# Antibody side chains against an ArnR1-like domain

Our target was an ArnR1-like winged helix-turn-helix domain-containing protein from Eubacteriales.

Target sequence: MSPKQEDIFLHLYAKFKPIDKFFAVKILEDLIIKGELYIEEIYLIFSNRKKAKIRKIIDELYKNHLIQETDKNNKKIYKITNSGEQLIMESYKNHPFF

Starting antibody Fv, numbered sequentially along each chain: VH: QVQLVQSGAEVKKPGASVKVSCKASGYTRFDFFRHWVRQAPGQGLEWMGRINKTDGETKYAPRLQDRVTMTRDTSTSTVYMELSSLRSEDTAVYYCASRQLNTTYWGQGTTVTVSS VL: DVVMTQSPLSLPVTLGQPASISCKSSQSVLDDDEDSDLNWFQQRPGQSPRRLIYQAIFRSPGVPDRFSGSGSGTDFTLKISRVEAEDVGVYYCLQNGERPYLFGQGTRLEIK

A model of the two together, with the target as the first chain:
């Protein structure tokens, strides 16, 4: 991981409370698996609950260049960036779980 | 397609050692660890430990740490679990497993029988 | 060591009825909740285990909506809203973390 990517990784983890980073990681994982998600699909990951918190997490992910936002069918759609994929890869590399 | 293929069944006497291999075919970029889990007949699952296949770092279950050793051979994509000083209660099916994203791939299991 | 205690250990359920399985961790996170990566595994007869739930609440791919997880800290629950015949098997919890963990003892779900 490059020094700039390490700085983003440390910055993100420093900003998120533990539970918020689980939400952020879940959003990034689903973007890897599904390729792209509309905002409504991201809300459905969490059963349409905590939308204000999820909006803030999406904004922080975008601000840190971990996701990108485009328009499709007159709606916002999100994709993971290379930096976002590296963050998830580093999480799994350092997290020796089942 | 990721597959984990384990070595064949073993019959051992008490006091001996067993070394089980787990070879991967296929891989993803999220393939960092191999876990070992065993299951005695009619019993639940027991996590034995894991190895980081990239750097060889290990962590073992405290109950087994004095008797278990895990190693890897990066050139063959194979990890090994060795259990020493075998007892009859070590009779079990031994599984290797790998979590990649939210999917866990399991080996087919290796039956180890410890009998006098 | 972390001990994961499941209840009940045997769970006979009428087809179509709900089921609930509890998992408790012996080691409370005295400092914080960062060790809430609680997993639920299902082992059908004669098969390798598969993960149903990770991080206490998220379903693995392909897991039906009738499975849900909840809880935090030391107390966790797996619920099946309507038990189907294919749900027969043993269910295990496991809390991941930096600390060594053990699977729960297992809960055997049977159709009565």
């Amino acid at each position: 991981m490059s020094p700039k990517q390490e700085d983003i990784f440390l910055h993100l983890y420093a900003k998120f409370k533990p539970i918020d980073k689980f939400f952020a990681v879940k959003i990034l994982e689903d973007l890897i698996i599904k390729g792209e998600l509309y905002i409504e699909e991201i809300y459905l990951i969490f059963s349409n609950r905590k939308k204000a918190k999820i909006r803030k997490i999406i904004d922080e992910l975008y601000k840190n260049h971990l996701i990108q936002e485009t328009d499709k069918n007159n709606k916002k759609i999100y994709k993971i960036t290379n930096s976002g994929e590296q963050l998830i890869m580093e999480s799994y590399k350092n997290h020796p779980f089942f | 397609q990721v597959q984990l293929v384990q070595s064949g069944a073993e019959v051992k006497k008490p006091g001996a050692s067993v070394k089980v291999s787990c070879k991967a075919s296929g891989y993803t970029r999220f393939d960092f660890f191999r876990h070992w889990v065993r299951q005695a007949p009619g019993q639940g699952l027991e996590w034995m430990g894991r190895i980081n296949k990239t750097d060889g770092e290990t962590k073992y279950a405290p109950r087994l740490q004095d008797r278990v050793t895990m190693t890897r051979d990066t050139s063959t994509s194979t990890v090994y679990m060795e259990l020493s000083s075998l007892r009859s209660e070590d009779t079990a099916v031994y599984y290797c497993a790998s979590r990649q994203l939210n999917t866990t791939y399991w080996g087919q299991g290796t039956t180890v029988t410890v009998s006098s | 060591d972390v001990v994961m205690t499941q209840s009940p250990l045997s769970l006979p359920v009428t087809l179509g009825q709900p089921a609930s399985i509890s998992c408790k961790s012996s080691q409370s996170v005295l400092d914080d909740d960062e060790d809430s990566d609680l997993n639920w595994f299902q082992q059908r007869p004669g098969q390798s285990p598969r993960r149903l739930i990770y991080q206490a609440i998220f379903r693995s791919p392909g897991v039906p909506d009738r499975f849900s997880g909840s809880g935090s800290g030391t107390d966790f629950t797996l619920k099946i809203s309507r038990v189907e015949a294919e749900d027969v098997g043993v269910y295990y919890c496991l809390q991941n973390g930096e600390r060594p963990y053990l699977f729960g003892q297992g809960t055997r779900l049977e159709i009565k």

Every structure and binding outcome here was computed, and none was measured.

## Heavy-chain Arg99Met + light-chain Asp37Tyr + Phe58Tyr

Our first step gave a far poorer predicted binder than its parent, the best design so far. In the parent, heavy-chain Arg99 lay against target Phe97 and Phe98, light-chain Asp37 grazed Phe97, and light-chain Phe58 met target Phe23, Lys26 and Phe46. The variant could not be placed reliably, leaving the cause open.

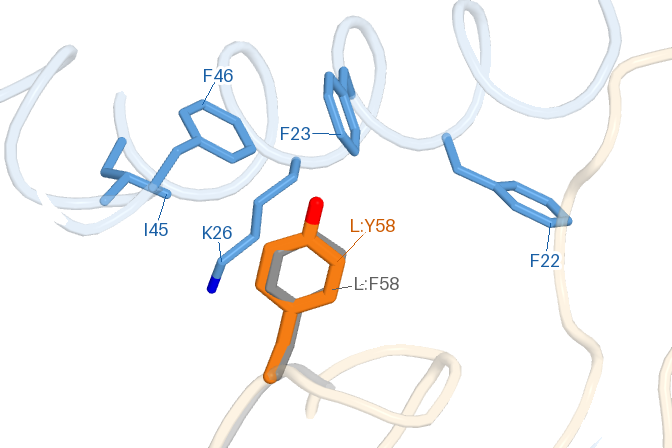
Light-chain Phe58Tyr is overlaid on the parent's pose near target Phe23, Lys26 and Phe46, with the old side chain gray, the new orange and target residues blue. Only one of the repeated predictions is pictured each time, with dashes for its possible hydrogen bonds; the text follows the consensus of the predictions, so the two can differ.

## Light-chain Asn39Ala

Predicted binding was unchanged. This CDR-L1 asparagine had only brushed target Phe98, so alanine apparently had little to lose.

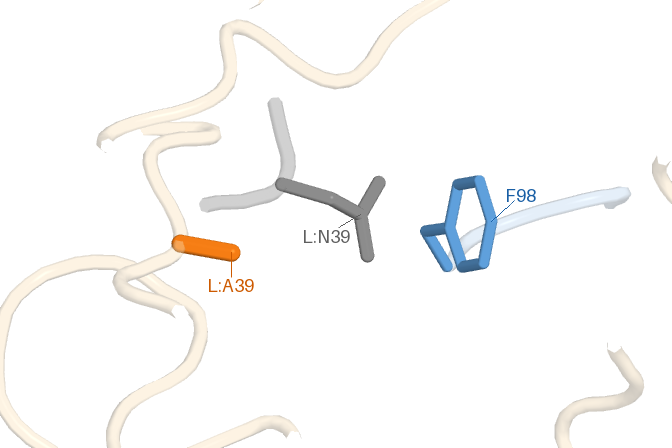
Light-chain Asn39Ala is shown with target Phe98.

## Heavy-chain Arg29Glu + Phe32Leu + Arg99Thr

Again, predicted binding hardly moved. Glu29 turned a salt bridge with target Glu85 into a meeting of like charges, Leu32 lost target Met89, and Thr99 kept its packing but dropped the hydrogen bond to target Phe98's backbone. New contacts may have compensated, including heavy-chain Asn102 bonding to target Glu29.

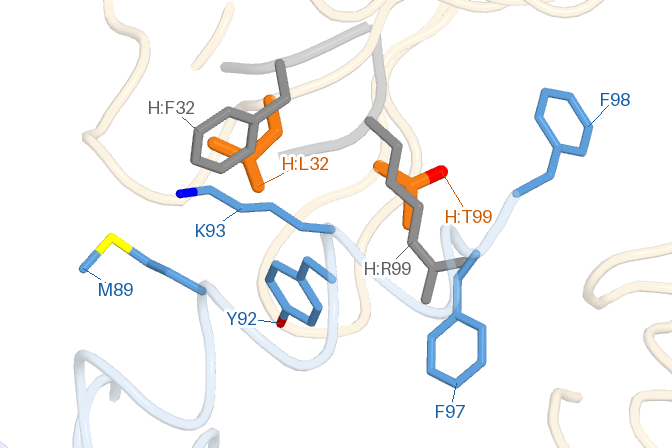
Heavy-chain Phe32Leu and Arg99Thr appear with target Met89, Tyr92, Lys93, Phe97 and Phe98.

## Heavy-chain Arg99Leu + light-chain Ser36Met + Phe58Trp

These swaps were expected to reduce affinity sharply. Light-chain Ser36 had been marginal beside target Phe22, but the other swaps disturbed the same aromatic contacts as in our first step. No dependable pose emerged to tell us which mattered.

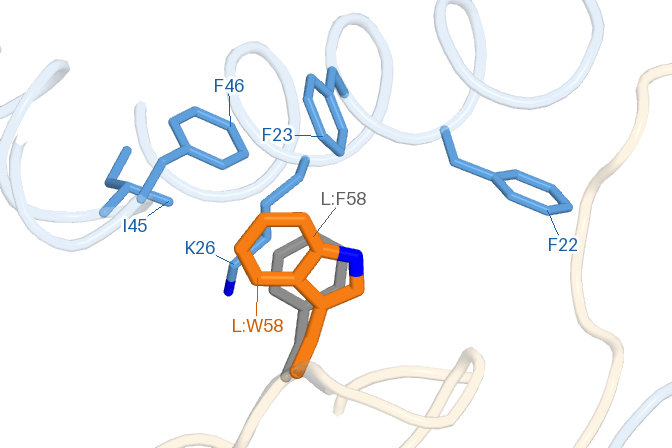
Light-chain Phe58Trp is overlaid on the parent's pose near target Phe23, Lys26 and Phe46.

## Heavy-chain Phe33Tyr + light-chain Asp37Gln + Asn96Gly

Predicted binding stayed level. Heavy-chain Tyr33 hydrogen-bonded to target Lys93's backbone, and light-chain Gln37 settled against target Phe97. Glycine, however, gave up the asparagine's hold on target Phe97 and Phe98, so gains and losses may have cancelled.

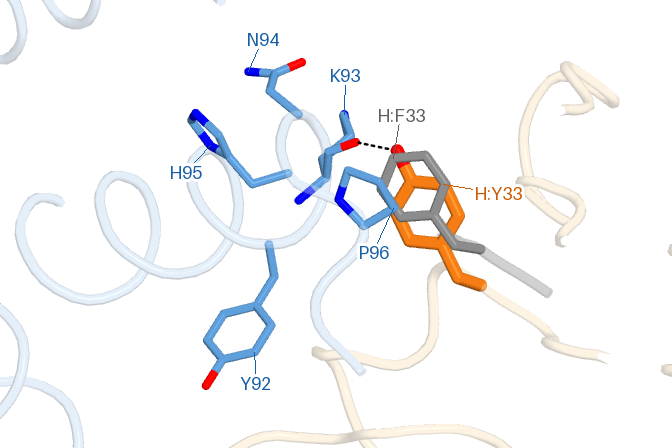
Heavy-chain Phe33Tyr is shown along target Tyr92 through Pro96.

## Heavy-chain Asn102Ile + light-chain Glu34Trp + Phe58Ser

This was a poorer predicted binder. Heavy-chain position 102 remained peripheral, light-chain Trp34 lost the contact with target Pro18, and little Ser58 replaced none of the ring's packing in CDR-L2. Lost contact area was a plausible cause.

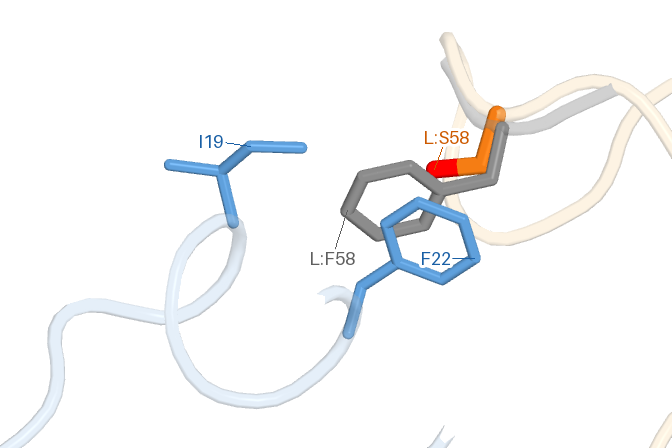
Light-chain Phe58Ser appears near target Ile19 and Phe22, with the parent overlaid on the new pose.

## Light-chain Asn96Leu

Predicted binding improved, and this design became the parent. In CDR-L3, asparagine had touched target Phe97 and hydrogen-bonded to Phe98's backbone. Leucine gave up that bond but nestled against both rings, suggesting that this site valued a nonpolar surface more. Light-chain Asp37 also gained a hydrogen bond to target His95.

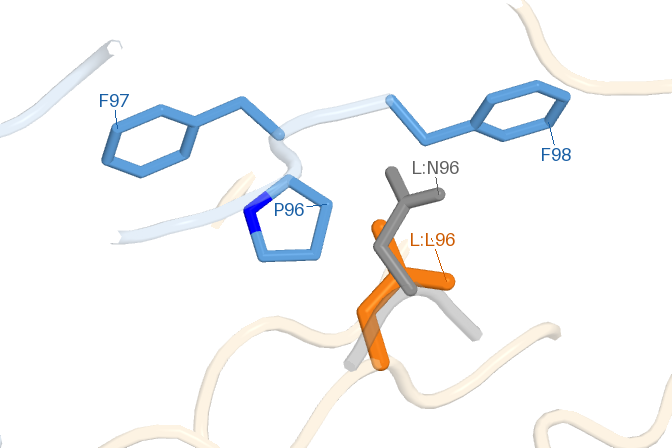
Light-chain Asn96Leu is shown with target Pro96, Phe97 and Phe98.

## Heavy-chain Phe33Trp + Asn102Asp + light-chain Glu34Asp

Together these were expected to enhance affinity, and all were carried forward. In CDR-H1, phenylalanine had rested on target Lys93 and Pro96. Tryptophan, with its larger ring and NH donor, added packing on target His95 and hydrogen bonds to the backbone of Tyr92 and His95.

That may have outweighed heavy-chain Asp102 sitting near the like charge of target Asp30, while light-chain Asp34 only skimmed target Pro18. No swap was tested alone.

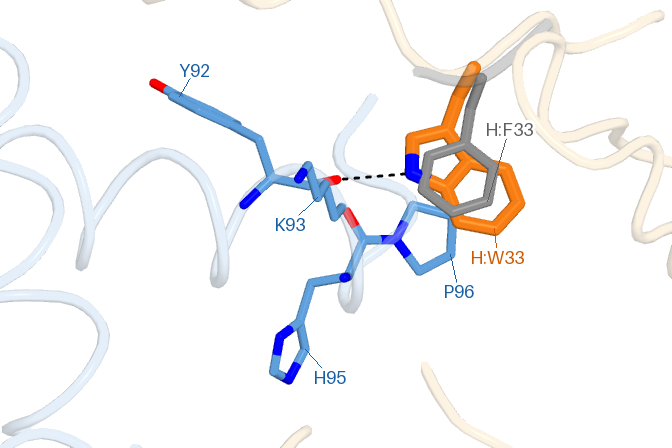
Heavy-chain Phe33Trp appears with target Tyr92, Lys93, His95 and Pro96.

## Light-chain Ile57Glu

Predicted binding was reduced. Isoleucine had leaned on target Phe23, whereas glutamate formed a salt bridge with target Arg49. Notice the trade: an ion pair, which must compete with water, apparently did not repay the lost nonpolar contact.

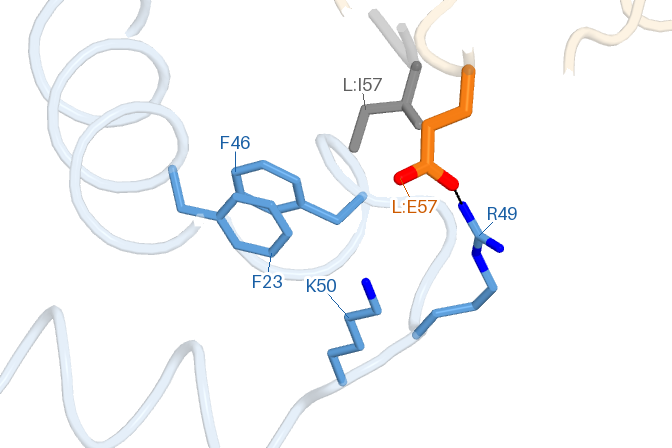
Light-chain Ile57Glu is shown with target Phe23, Phe46, Arg49 and Lys50.

## Heavy-chain Gln100Asp

This swap left predicted binding about where it was. Neither side chain made lasting contact with the target, which probably explained the indifference.

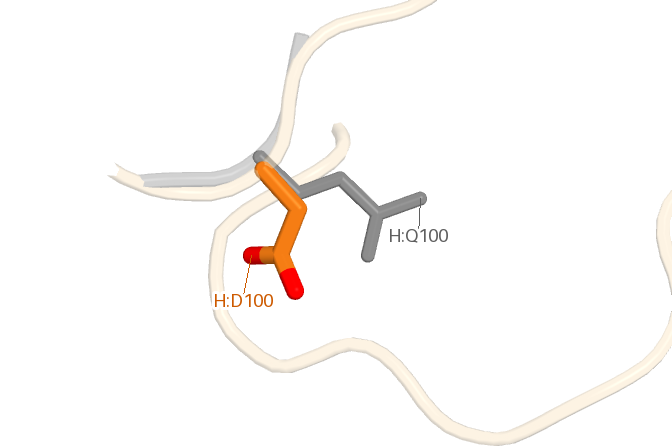
Heavy-chain Gln100Asp is shown with no target residue close enough to draw.

## Light-chain Asn39Asp + Ile57Phe + Leu96Val

The result was a poorer predicted binder. In this parent, light-chain Asn39 hydrogen-bonded to target Phe98's backbone and Leu96 touched its ring; aspartate and the shorter valine lost both. Phe57 also left target Phe23 for Arg49. Any of these losses could have contributed.

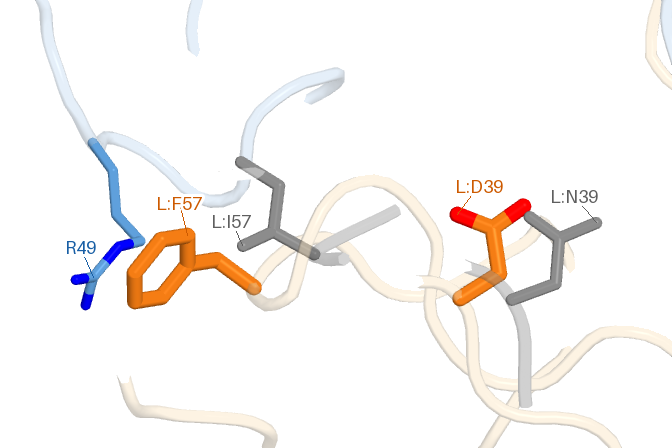
Light-chain Ile57Phe and Asn39Asp appear with target Arg49, with the parent overlaid on the new pose.

## Heavy-chain Thr54Asp + Thr104Ser + light-chain Asp37Gln

Predicted binding improved, giving us a new parent. Light-chain Gln37 met target Phe97, where aspartate had met Phe22. Heavy-chain position 54 stayed out of contact, and Ser104 eased off target Phe98 as heavy-chain Trp47 engaged it. A neutral amide may have suited these aromatic surroundings, but Gln37 had also appeared in a level step, and the contacts did not settle the credit.

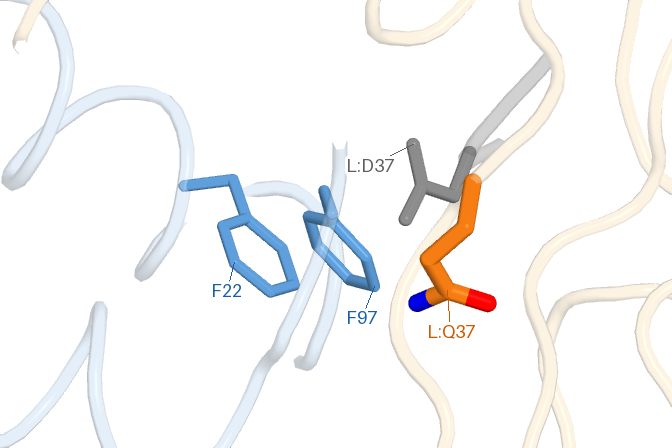
Light-chain Asp37Gln is shown with target Phe22 and Phe97.

## Light-chain Asp35Tyr + Ile57Glu + Phe58Tyr

This combination was expected to reduce affinity. Tyr35 lost aspartate's hydrogen bond to target His95, and both new tyrosines lay against target Phe22. Glu57, already unfavorable alone, made no lasting contact, so neither CDR-L2 position covered target Phe23 any longer.

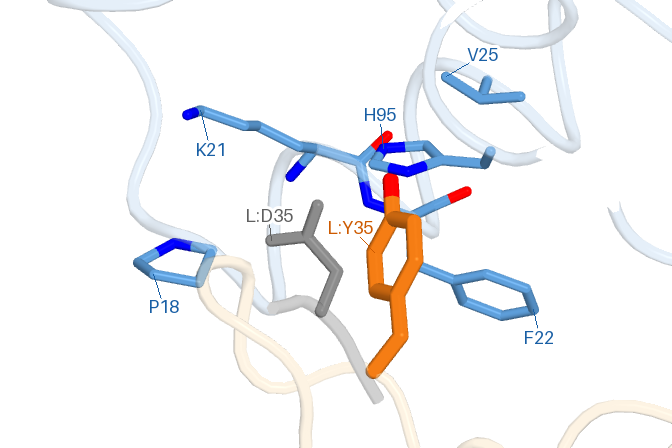
Light-chain Asp35Tyr appears near target Pro18, Lys21, Phe22 and His95.

## Heavy-chain His35Trp + Arg99Tyr + light-chain Asp35Trp

Predicted binding fell steeply. The pose shifted, and the binder lost heavy-chain His35's hydrogen bond to target Pro96's backbone, the salt bridge Arg99 now made with target Glu29, and light-chain Asp35's bond to target His95. These bulky rings may have crowded the space around the target's tail.

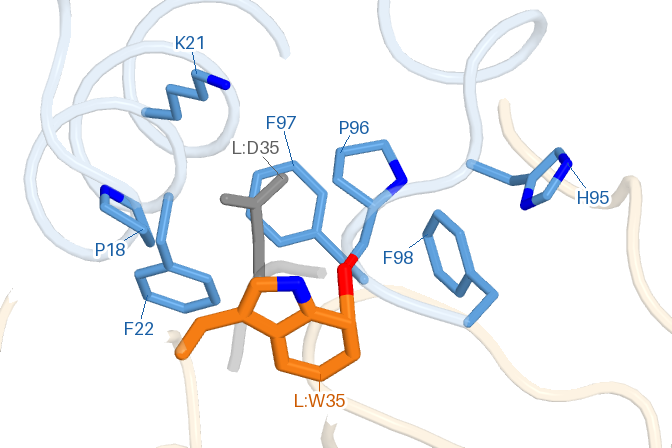
Light-chain Asp35Trp is shown near target Pro18, Phe22, His95 and Phe97.

## Heavy-chain Phe32Tyr + light-chain Asp33Asn + Phe58Ala

Here we got a much poorer predicted binder. Heavy-chain Tyr32 kept target Met89, Tyr92 and Lys93, while light-chain Asn33 exchanged faint contacts for target Tyr13. The likeliest cost was light-chain Ala58, which touched target Phe22 but abandoned Phe23, Lys26 and Phe46.

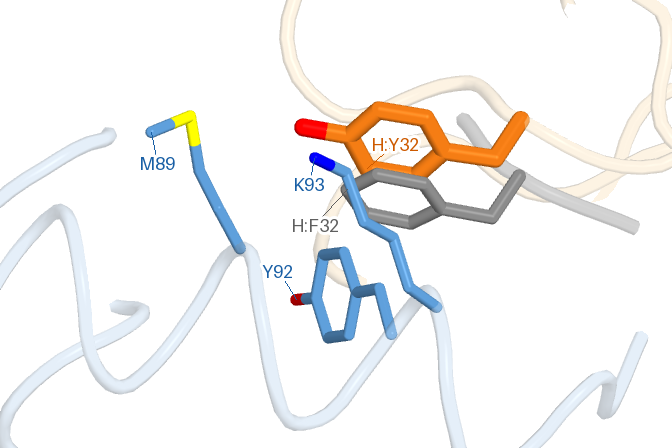
Heavy-chain Phe32Tyr appears with target Met89, Tyr92 and Lys93.

## Heavy-chain Arg99Pro + light-chain Ser36Asp + Phe58Val

Predicted binding was greatly reduced, with no trustworthy pose to inspect. Proline could not supply arginine's salt bridge to target Glu29 and might have distorted CDR-H3. Valine removed the ring beside target Phe23, and aspartate put a charge where serine had skirted target Ile19 and Phe22.

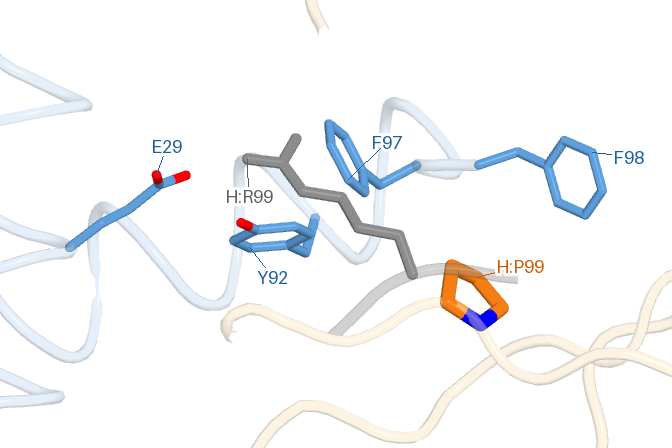
Heavy-chain Arg99Pro is shown with target Glu29, Tyr92, Phe97 and Phe98.

## Heavy-chain Arg99Gln + light-chain Asn39Ile + Ile57Met

These swaps were expected to lower affinity. Heavy-chain Gln99 kept target Phe98 but lost Glu29 and Phe97. Light-chain Ile39 traded a hydrogen bond to target Phe98 for packing, while Met57 still touched target Phe23. The missing polar contacts offered one explanation.

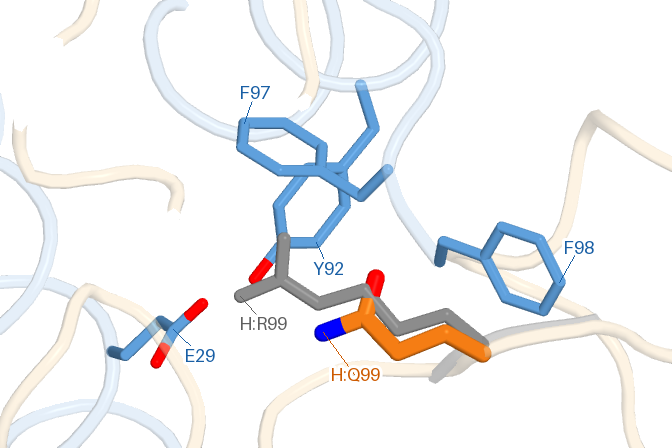
Heavy-chain Arg99Gln appears with target Glu29, Tyr92, Phe97 and Phe98.

## Heavy-chain Asp102Ser + light-chain Leu96Ala + Tyr101Arg

Predicted binding dropped markedly, although heavy-chain Ser102 removed the like charge near target Asp30. Light-chain Ala96 and Arg101 both let go of target Phe98, with arginine preserving only the hydrogen bond to target Pro96's backbone. Stripping the ring's nonpolar surroundings was probably costly.

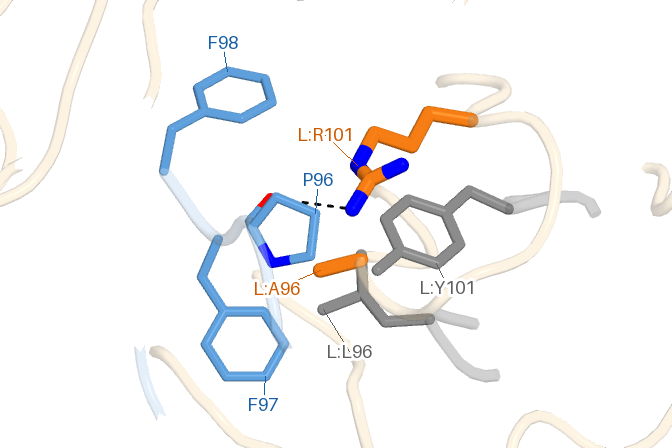
Light-chain Tyr101Arg and Leu96Ala are shown with target Pro96, Phe97 and Phe98.

## The overall design and the target's preferences

The best design, a far better predicted binder than the start, had a confidently modelled interface. It carried heavy-chain Phe33Trp + Thr54Asp + Asn102Asp + Thr104Ser and light-chain Glu34Asp + Asp37Gln + Asn96Leu.

Final sequence: VH: QVQLVQSGAEVKKPGASVKVSCKASGYTRFDFWRHWVRQAPGQGLEWMGRINKDDGETKYAPRLQDRVTMTRDTSTSTVYMELSSLRSEDTAVYYCASRQLDTSYWGQGTTVTVSS VL: DVVMTQSPLSLPVTLGQPASISCKSSQSVLDDDDDSQLNWFQQRPGQSPRRLIYQAIFRSPGVPDRFSGSGSGTDFTLKISRVEAEDVGVYYCLQLGERPYLFGQGTRLEIK

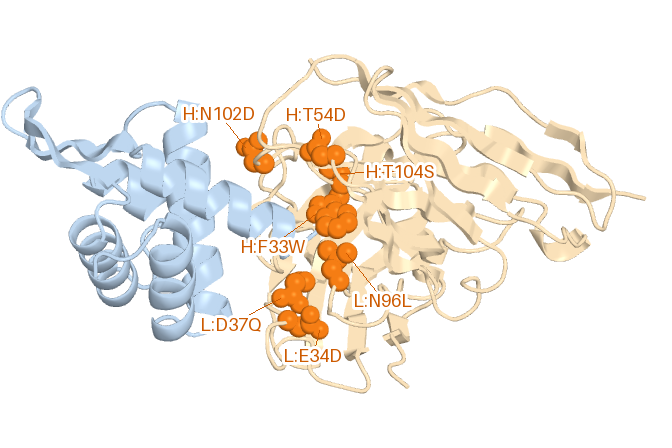
The final complex shows the target in pale blue, the binder in pale orange and side chains differing from the start as orange spheres.

So what did this target want? The predictions favored a largely nonpolar pocket between the antibody chains for the target's terminal Phe98, with Phe97 alongside. Light-chain Leu96 was the one gain shown in isolation, joining light-chain Tyr101 and framework aromatics from both chains.

Around that pocket, they favored hydrogen-bond donors facing the target's backbone, at heavy-chain Trp33 and His35 and light-chain Asn39. Heavy-chain Phe30, Phe32 and Leu101 supplied nonpolar cover around target Tyr92. Heavy-chain Arg99 paired with target Glu29 in the final design, although threonine had been tolerated in an early combination.

At target Phe23, the predictions favored light-chain Ile57 and Phe58. Every variant replacing either fared worse, though Phe58 was never changed alone. They argued against trading that packing for a salt bridge, and, less directly, against shrinking the side chains around target Phe98 or crowding its surroundings with several new rings.